The target is the mannose-specific EIIBCA component of a PTS system from Bacillota, or possibly one domain of it.

Target sequence: MNISSIMSKNIIFLGLSASSREEAVRTMADGMVQYGYVSDKEKYLAAVRERENEGTTGIGFGVAIPHGKSDGVKSPCLAYARLAAPVDWNSFDGKPVTSVFLIGVPEKNAGNDHLKILIAISKRLMHEDFRQKLAQAATPEEILEVIKSIDE

Starting minibinder: SVIDSALSELFAIYPSEPPESAFSNFLQSDSFEELARKAGGDKKKFARDLREDIRAFREDIESDDDDDNEEDKESLLEFLRRLEELLHDYIQNN

Modelled complex:
Amino acid sequence: MNISSIMSKNIIFLGLSASSREEAVRTMADGMVQYGYVSDKEKYLAAVRERENEGTTGIGFGVAIPHGKSDGVKSPCLAYARLAAPVDWNSFDGKPVTSVFLIGVPEKNAGNDHLKILIAISKRLMHEDFRQKLAQAATPEEILEVIKSIDE
Amino acid sequence: SVIDSALSELFAIYPSEPPESAFSNFLQSDSFEELARKAGGDKKKFARDLREDIRAFREDIESDDDDDNEEDKESLLEFLRRLEELLHDYIQNN
């Protein structure tokens, strides 16, 4: 799967204001609806909440990877947000989150596409230079350029 | 499903330092016990089912003729093999 092909500049949010995990995810999902990735926002958000209730998606280093597989998703999509202020995500390392990757995949995709996306991103997030490039990117175009490096 | 949720949580652990201690801690955790309970309550059976799903995912990746980054593909395959080994050890010791 080509990760950069499922992210667009229109679902990259730099400086997103949110006071909670739920607010951050909902705001990002609004963009996914606006740009045609999600057809039933509440159905998708329910899938994301259900996944989060089974265990945090805050993986450490200030990063969260909330995700959901749902009939409310029309096509695989990956949104990114840099939060304006850290938000509690009950992360594995106890630190609040400032970077969020929101993943949506259609239910009819019977394979493990969401896991492939999750693993591809997570592998790069192990590397501090990748995390620094994300933190230093000033524009959605620069974020997308960093994400393109996952596909190389 | 509960298995899909467990897989997602395991792969969310992947970006930590080589994940063996974090993965082992997950398998001994209250979170793993709760997932197993939701799946029917037998942790050993749940671990076996999870290992089978990981193997199927690895086989799916191995059969992919995509010309993407071959080094990344091999790294993912090695991570999945390591998870299968850790689950095997868990099954044998619990």
């Amino acid at each position: 799967m080509n990760i950069s092909s499922i992210m667009s500049k229109n679902i990259i949010f730099l400086g997103l204001s949110a006071s909670s995990r739920e607010e951050a995810v909902r705001t990002m999902a609004d963009g996914m609806v606006q740009y045609g990735y999600v057809s039933d926002k509440e159905k998708y958000l329910a899938a994301v909440r259900e996944r989060e209730n089974e265990g945090t998606t805050g993986i450490g280093f200030g990063v969260a990877i909330p995700h959901g597989k749902s009939d409310g998703v029309k096509s695989p999509c990956l949104a990114y947000a840099r939060l304006a202020a850290p938000v509690d995500w009950n992360s594995f390392d106890g630190k609040p989150v400032t970077s969020v990757f929101l993943i949506g995949v259609p239910e009819k995709n019977a394979g493990n596409d969401h896991l492939k996306i999750l693993i591809a991103i997570s592998k790069r997030l192990m590397h501090e230079d990748f995390r620094q490039k994300l933190a230093q990117a000033a524009t959605p175009e620069e974020i997308l350029e960093v994400i393109k490096s996952i596909d190389e | 499903s509960v298995i899909d949720s467990a897989l997602s949580e395991l792969f969310a652990i992947y970006p930590s330092e080589p994940p063996e201690s974090a993965f082992s801690n997950f398998l001994q955790s209250d979170s793993f016990e709760e997932l197993a309970r939701k799946a029917g309550g037998d942790k050993k059976k749940f671990a076996r089912d999870l290992r089978e799903d990981i193997r199927a995912f690895r086989e799916d990746i191995e059969s992919d003729d995509d010309d993407d980054n071959e080094e990344d593909k091999e790294s993912l395959l090695e991570f999945l093999r390591r998870l299968e080994e850790l689950l095997h050890d868990y099954i044998q010791n619990n």

Every structure and outcome here was predicted by computer, with designs compared by a model's score for the interface and nothing measured.

## Mutant 1: S8D and L35N

The binder's S8, in helix 1, lay just within reach of the target's R51, H67, L115 and L118. L35, in helix 3, rested against the target's E54.

Together, S8D and L35N were predicted to be harmful. The model could not place this mutant confidently, so there were no new contacts to read. A charge beside two leucines may have been costly, as may the loss of a nonpolar surface against E54. The starting design remained the current lead.

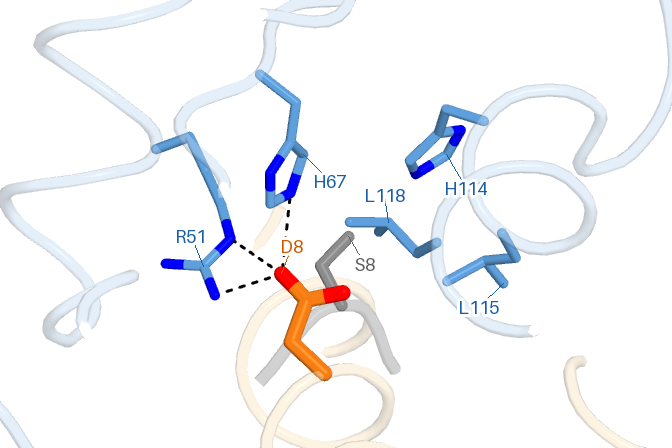
S8D near the target's R51, H67, H114, L115 and L118, with the old side chain in gray, the new one in orange and target residues in blue. Throughout, dashed lines are the polar contacts of just the one model drawn; the description keeps to bonds found in a majority of the models.

## Mutant 2: S8R and F11S

S8R put a long, positive side chain at the same site. One turn along helix 1, F11S replaced a ring that lay across the target's L115 and I119.

Predicted affinity was lower, again without a reliable pose. Arginine may have been crowded or repelled by the target's R51, and serine would leave a hydrophobic patch uncovered. Either could explain the result.

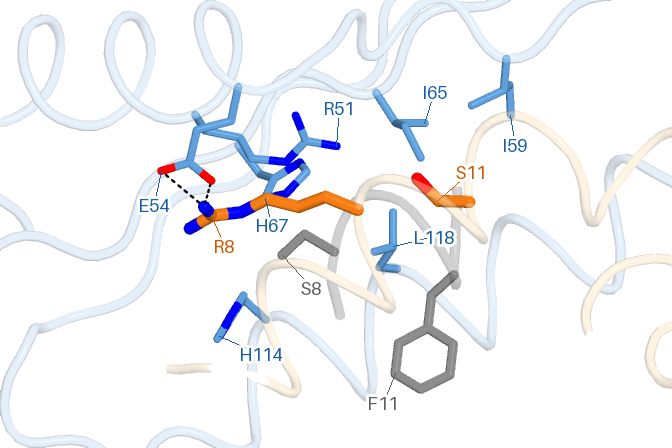
S8R and F11S, with target residues including R51, E54, H67 and L118.

## Mutant 3: S16A

S16, in the binder's loop after helix 1, only grazed the target's M126. S16A removed its hydroxyl.

This mutation was predicted to be helpful, and the mutant became the current lead. Alanine made just as little contact with M126, but the binder's Y14 now settled against the target's I119. The benefit may have been indirect, through a shift in how the loop sat.

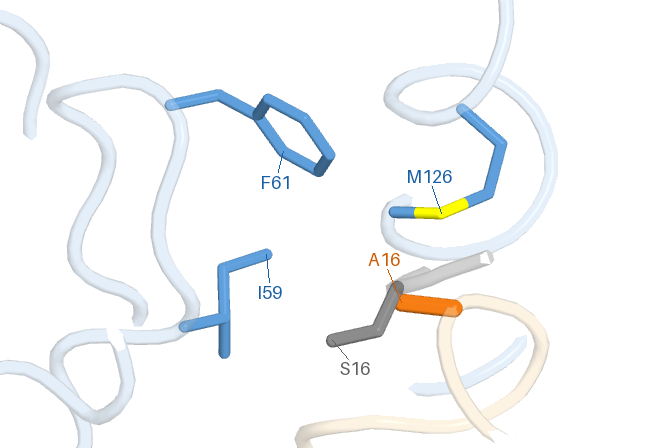
S16A with the target's I59, F61 and M126.

## Mutant 4: F11Y

F11Y added a hydroxyl to the binder ring that covered the target's L115 and I119.

That small addition was predicted to be highly damaging, and no dependable pose emerged. The hydroxyl probably lacked room or a hydrogen-bond partner on this greasy stretch of helix. Both replacements for F11 so far had brought polarity to it.

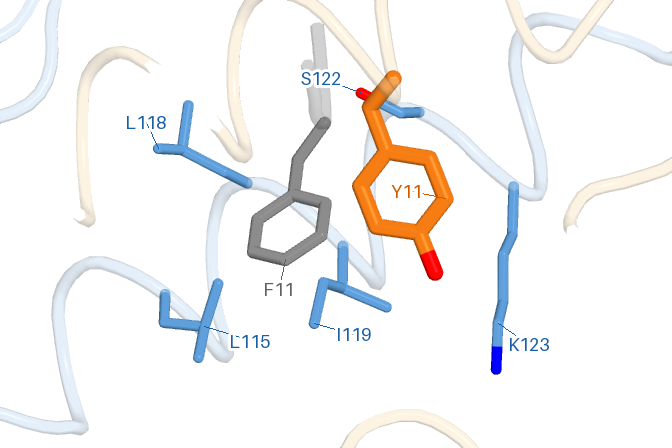
F11Y beside the target's L115, L118, I119, S122 and K123.

## Mutant 5: S8D

In the current lead, the binder's S8 formed a hydrogen bond with the target's R51. This time S8D was made alone.

The mutant was far inferior by the score, and its position on the target was uncertain. Aspartate next to arginine looks attractive on paper, but a carboxylate is larger than a hydroxyl and much harder to strip of water. The site may have been too enclosed for it.

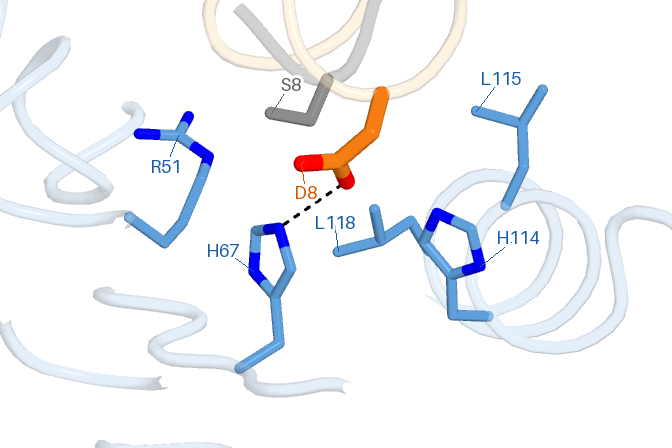
S8D with the target's R51, H67, H114, L115 and L118.

## Mutant 6: I13V and D68K

I13V shortened a helix 1 side chain that leaned on the target's F92. D68K reversed the charge of a binder loop residue at the fringe of the target's D151.

Predicted affinity was much higher, and both mutations entered the current lead. V13 still met F92, while K68 remained marginal to D151. The new contacts came elsewhere: the binder's S8 hydrogen-bonded to H67, Y14 made a backbone hydrogen bond with S122, and K38 reached E54. Valine may have let helix 1 seat better, or lysine may have eased repulsion from D151, but their contributions could not be separated.

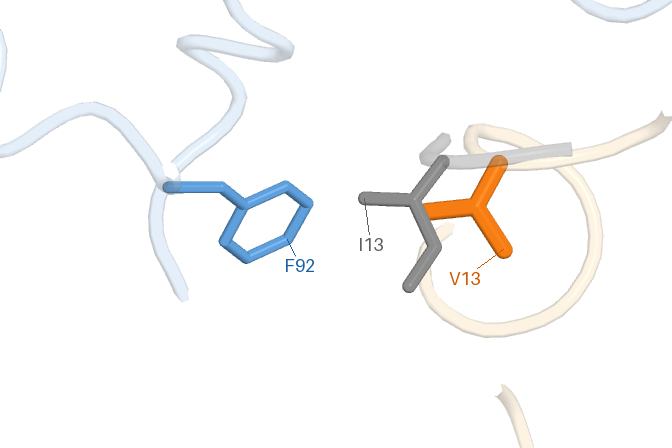
I13V beside the target's F92.

## Mutant 7: E9L

The binder's E9, in helix 1, also lay against the target's F92. E9L swapped it for a purely hydrophobic side chain.

The swap was predicted to be very harmful, leaving no trustworthy pose. Although leucine might seem a natural partner for phenylalanine, the target's polar R51 and E54 were also close. The position probably favored an unbranched chain with a polar tip.

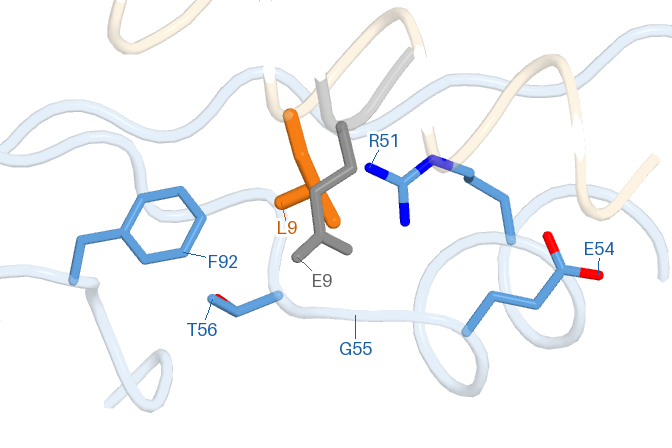
E9L among the target's R51, E54, G55, T56 and F92.

## Mutant 8: P15F and D66E

P15F replaced a binder loop proline that nestled against the target's K123 and M126. D66E lengthened a residue in another loop that had no lasting contact with the target.

By the score, this mutant was far inferior, and the model could not settle on a pose. P15F was the likelier cause, since it added bulk at the interface and removed proline's restraint on the backbone, though it was not tested alone.

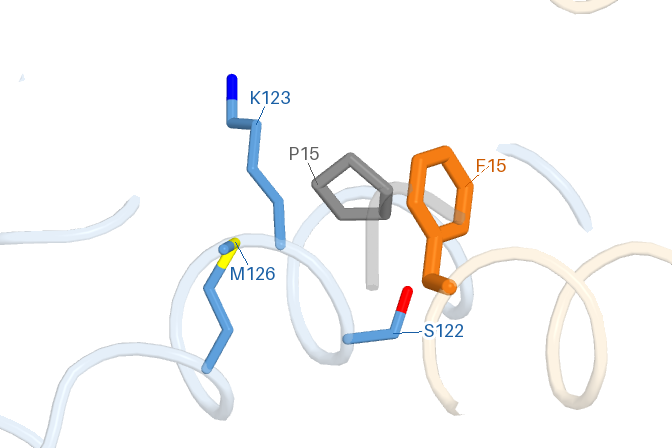
P15F, laid onto the earlier design's pose, with the target's S122, K123 and M126.

## Mutant 9: E9Q and D60S

E9Q neutralized the binder glutamate beside the target's F92. D60S removed a helix 4 carboxylate that formed a salt bridge with the target's K116.

The pair was predicted to be damaging. Q9 found a hydrogen bond to the backbone of the target's E54, but S60 hardly reached K116, and the binder's K38 lost touch with E54. The missing salt bridge may have outweighed anything the glutamine offered.

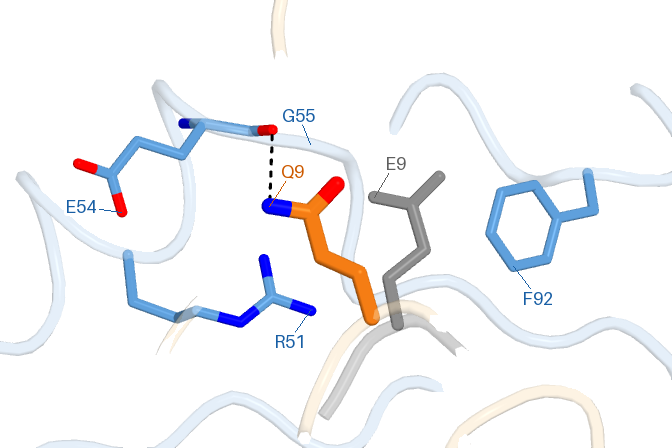
E9Q with the target's R51, E54, G55 and F92.

## Mutant 10: E34N and L35H

Both mutations fell in the binder's helix 3, where E34 had no consistent target partner and L35 rested on the target's E54.

Predicted affinity was much lower. H35 still lay against E54, N34 skimmed N53 and E54, and the binder's S5 picked up R51. However, the backbone hydrogen bond between the binder's Y14 and the target's S122 disappeared. That distant loss hinted at a shifted binder, though the contacts did not fully explain so large a drop.

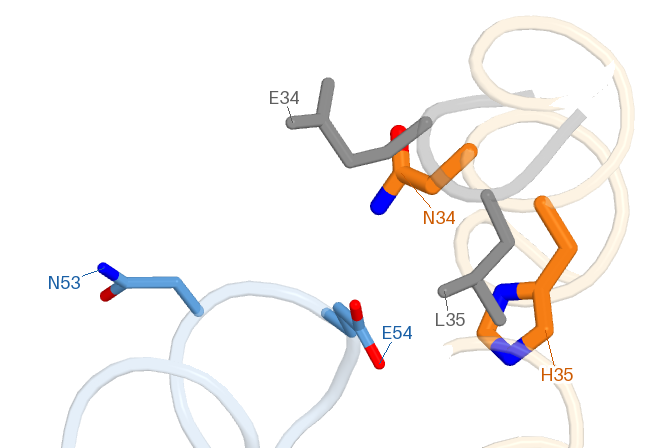
L35H and E34N beside the target's N53 and E54.

## Mutant 11: L7M

The binder's L7, in helix 1, sat against the target's L115. L7M exchanged it for a longer, unbranched side chain.

The mutation was predicted to be advantageous and joined the current lead. M7 had the same partner, so the contacts alone did not explain the gain. Flexible methionine may simply have fitted around L115 more closely.

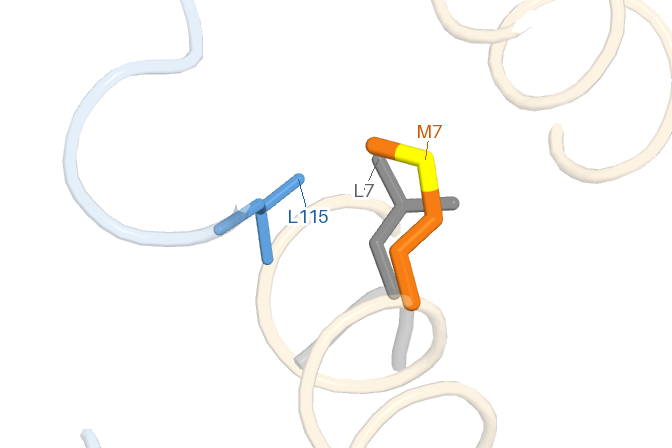
L7M against the target's L115.

## Mutant 12: S8D

By now, the binder's S8 hydrogen-bonded to both R51 and H67 of the target and sat snugly against H67. S8D was tried in this setting.

Once more it was predicted to be highly damaging, with no credible pose. Charges of both signs had now fared poorly here, suggesting that serine's small size and neutral hydroxyl mattered more than charge pairing.

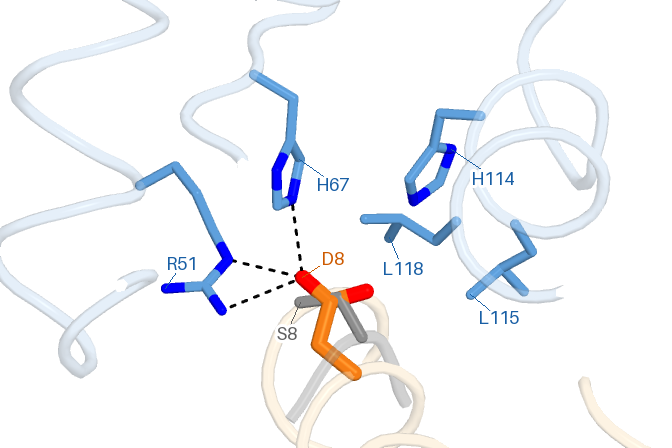
S8D amid the target's R51, H67, H114, L115 and L118.

## Mutant 13: D4G and P15K

D4G removed a helix 1 side chain that touched and hydrogen-bonded to the target's H114. P15K put a positive charge where the binder's proline met the target's K123 and M126.

The mutant proved far inferior by the score and could not be docked with confidence. Glycine gave up the hydrogen bond and may have frayed the helix, while lysine may have been repelled by K123.

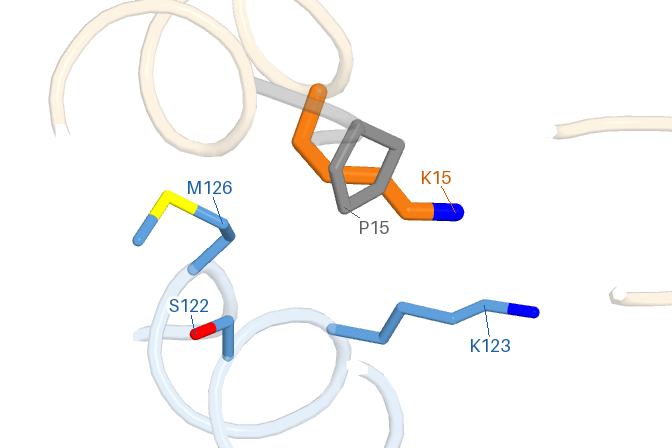
P15K near the target's S122, K123 and M126.

## Mutant 14: P15L and L76N

P15L offered the target's K123 and M126 a leucine in place of proline. L76N made a polar residue of the helix 5 leucine that contacted the target's I119.

This combination was predicted to be very harmful, and the pose was unresolved. Asparagine probably suited I119 poorly. Aromatic, charged and aliphatic replacements for P15 had all accompanied large losses, pointing to a need for proline's shape, although each came with a second mutation.

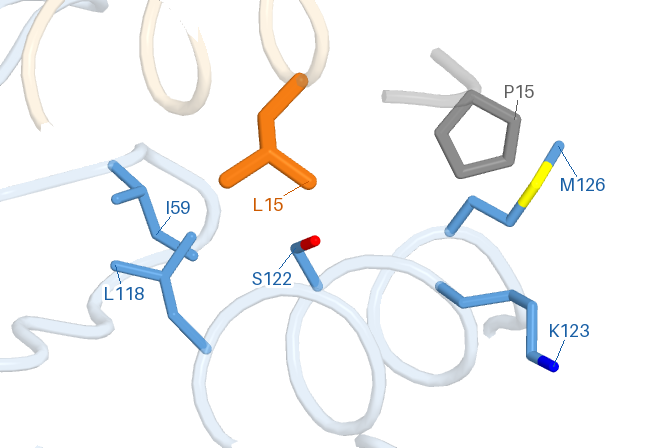
P15L, laid onto the earlier design's pose, with the target's I59, L118, S122, K123 and M126.

## Mutant 15: E9Q and D60E

E9Q again replaced the binder glutamate beside the target's F92. D60E lengthened the binder's salt-bridge partner for the target's K116 while keeping its charge.

Predicted affinity was higher, making this the current lead. Q9 hydrogen-bonded to the backbone of the target's E54 and lay against G55. E60 kept the salt bridge, ran alongside K116 and added a hydrogen bond to N112. The contrast with mutant 9 suggested that an acid at position 60 mattered, although M7 had arrived in between and E9Q was never tested alone.

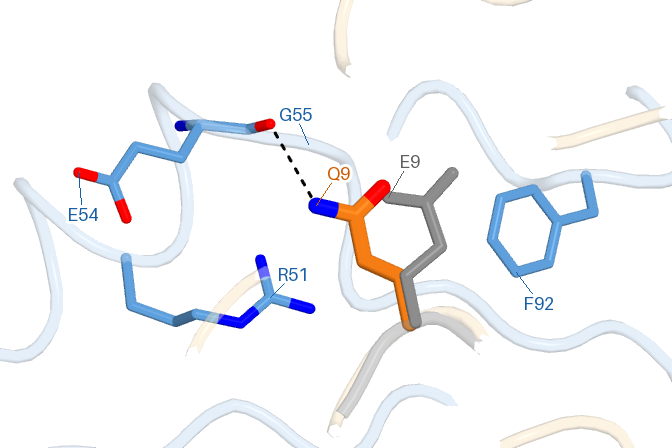
E9Q beside the target's R51, E54, G55 and F92.

## What the predictions favor

The best design overall was mutant 15, carrying L7M, E9Q, I13V, S16A, D60E and D68K. It was far superior to the start by the score, and its interface was modelled with confidence.

Final sequence: SVIDSAMSQLFAVYPAEPPESAFSNFLQSDSFEELARKAGGDKKKFARDLREDIRAFREEIESDDDDKNEEDKESLLEFLRRLEELLHDYIQNN

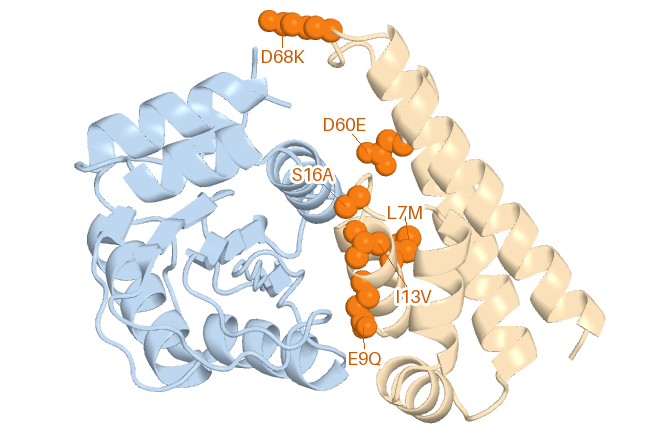
The whole final complex, with the target in pale blue, the binder in pale orange and side chains that differ from the start as orange spheres.

The predictions favor nonpolar cover for the target's L115, L118 and I119, supplied by the binder's M7, F11, A12, Y14, F57 and L76. At the edges, they favor V13 against the target's F92, P15 against K123 and M126, and L35 against E54.

Around that core, the modelled interface calls for well-placed polar groups. The binder's small, neutral S8 served the target's R51 and H67, and D4 paired with H114. S5, Q9, S31 and K38 surrounded the target's E54, while the acids E60 and D72 met its K116 and K123.

The clearest things to avoid, by these predictions, are aspartate at binder position 8, leucine at 9 and tyrosine at 11. Paired mutations also argue, less firmly, against replacing P15, dropping the acid at 4 or 60, or making L35 or L76 polar.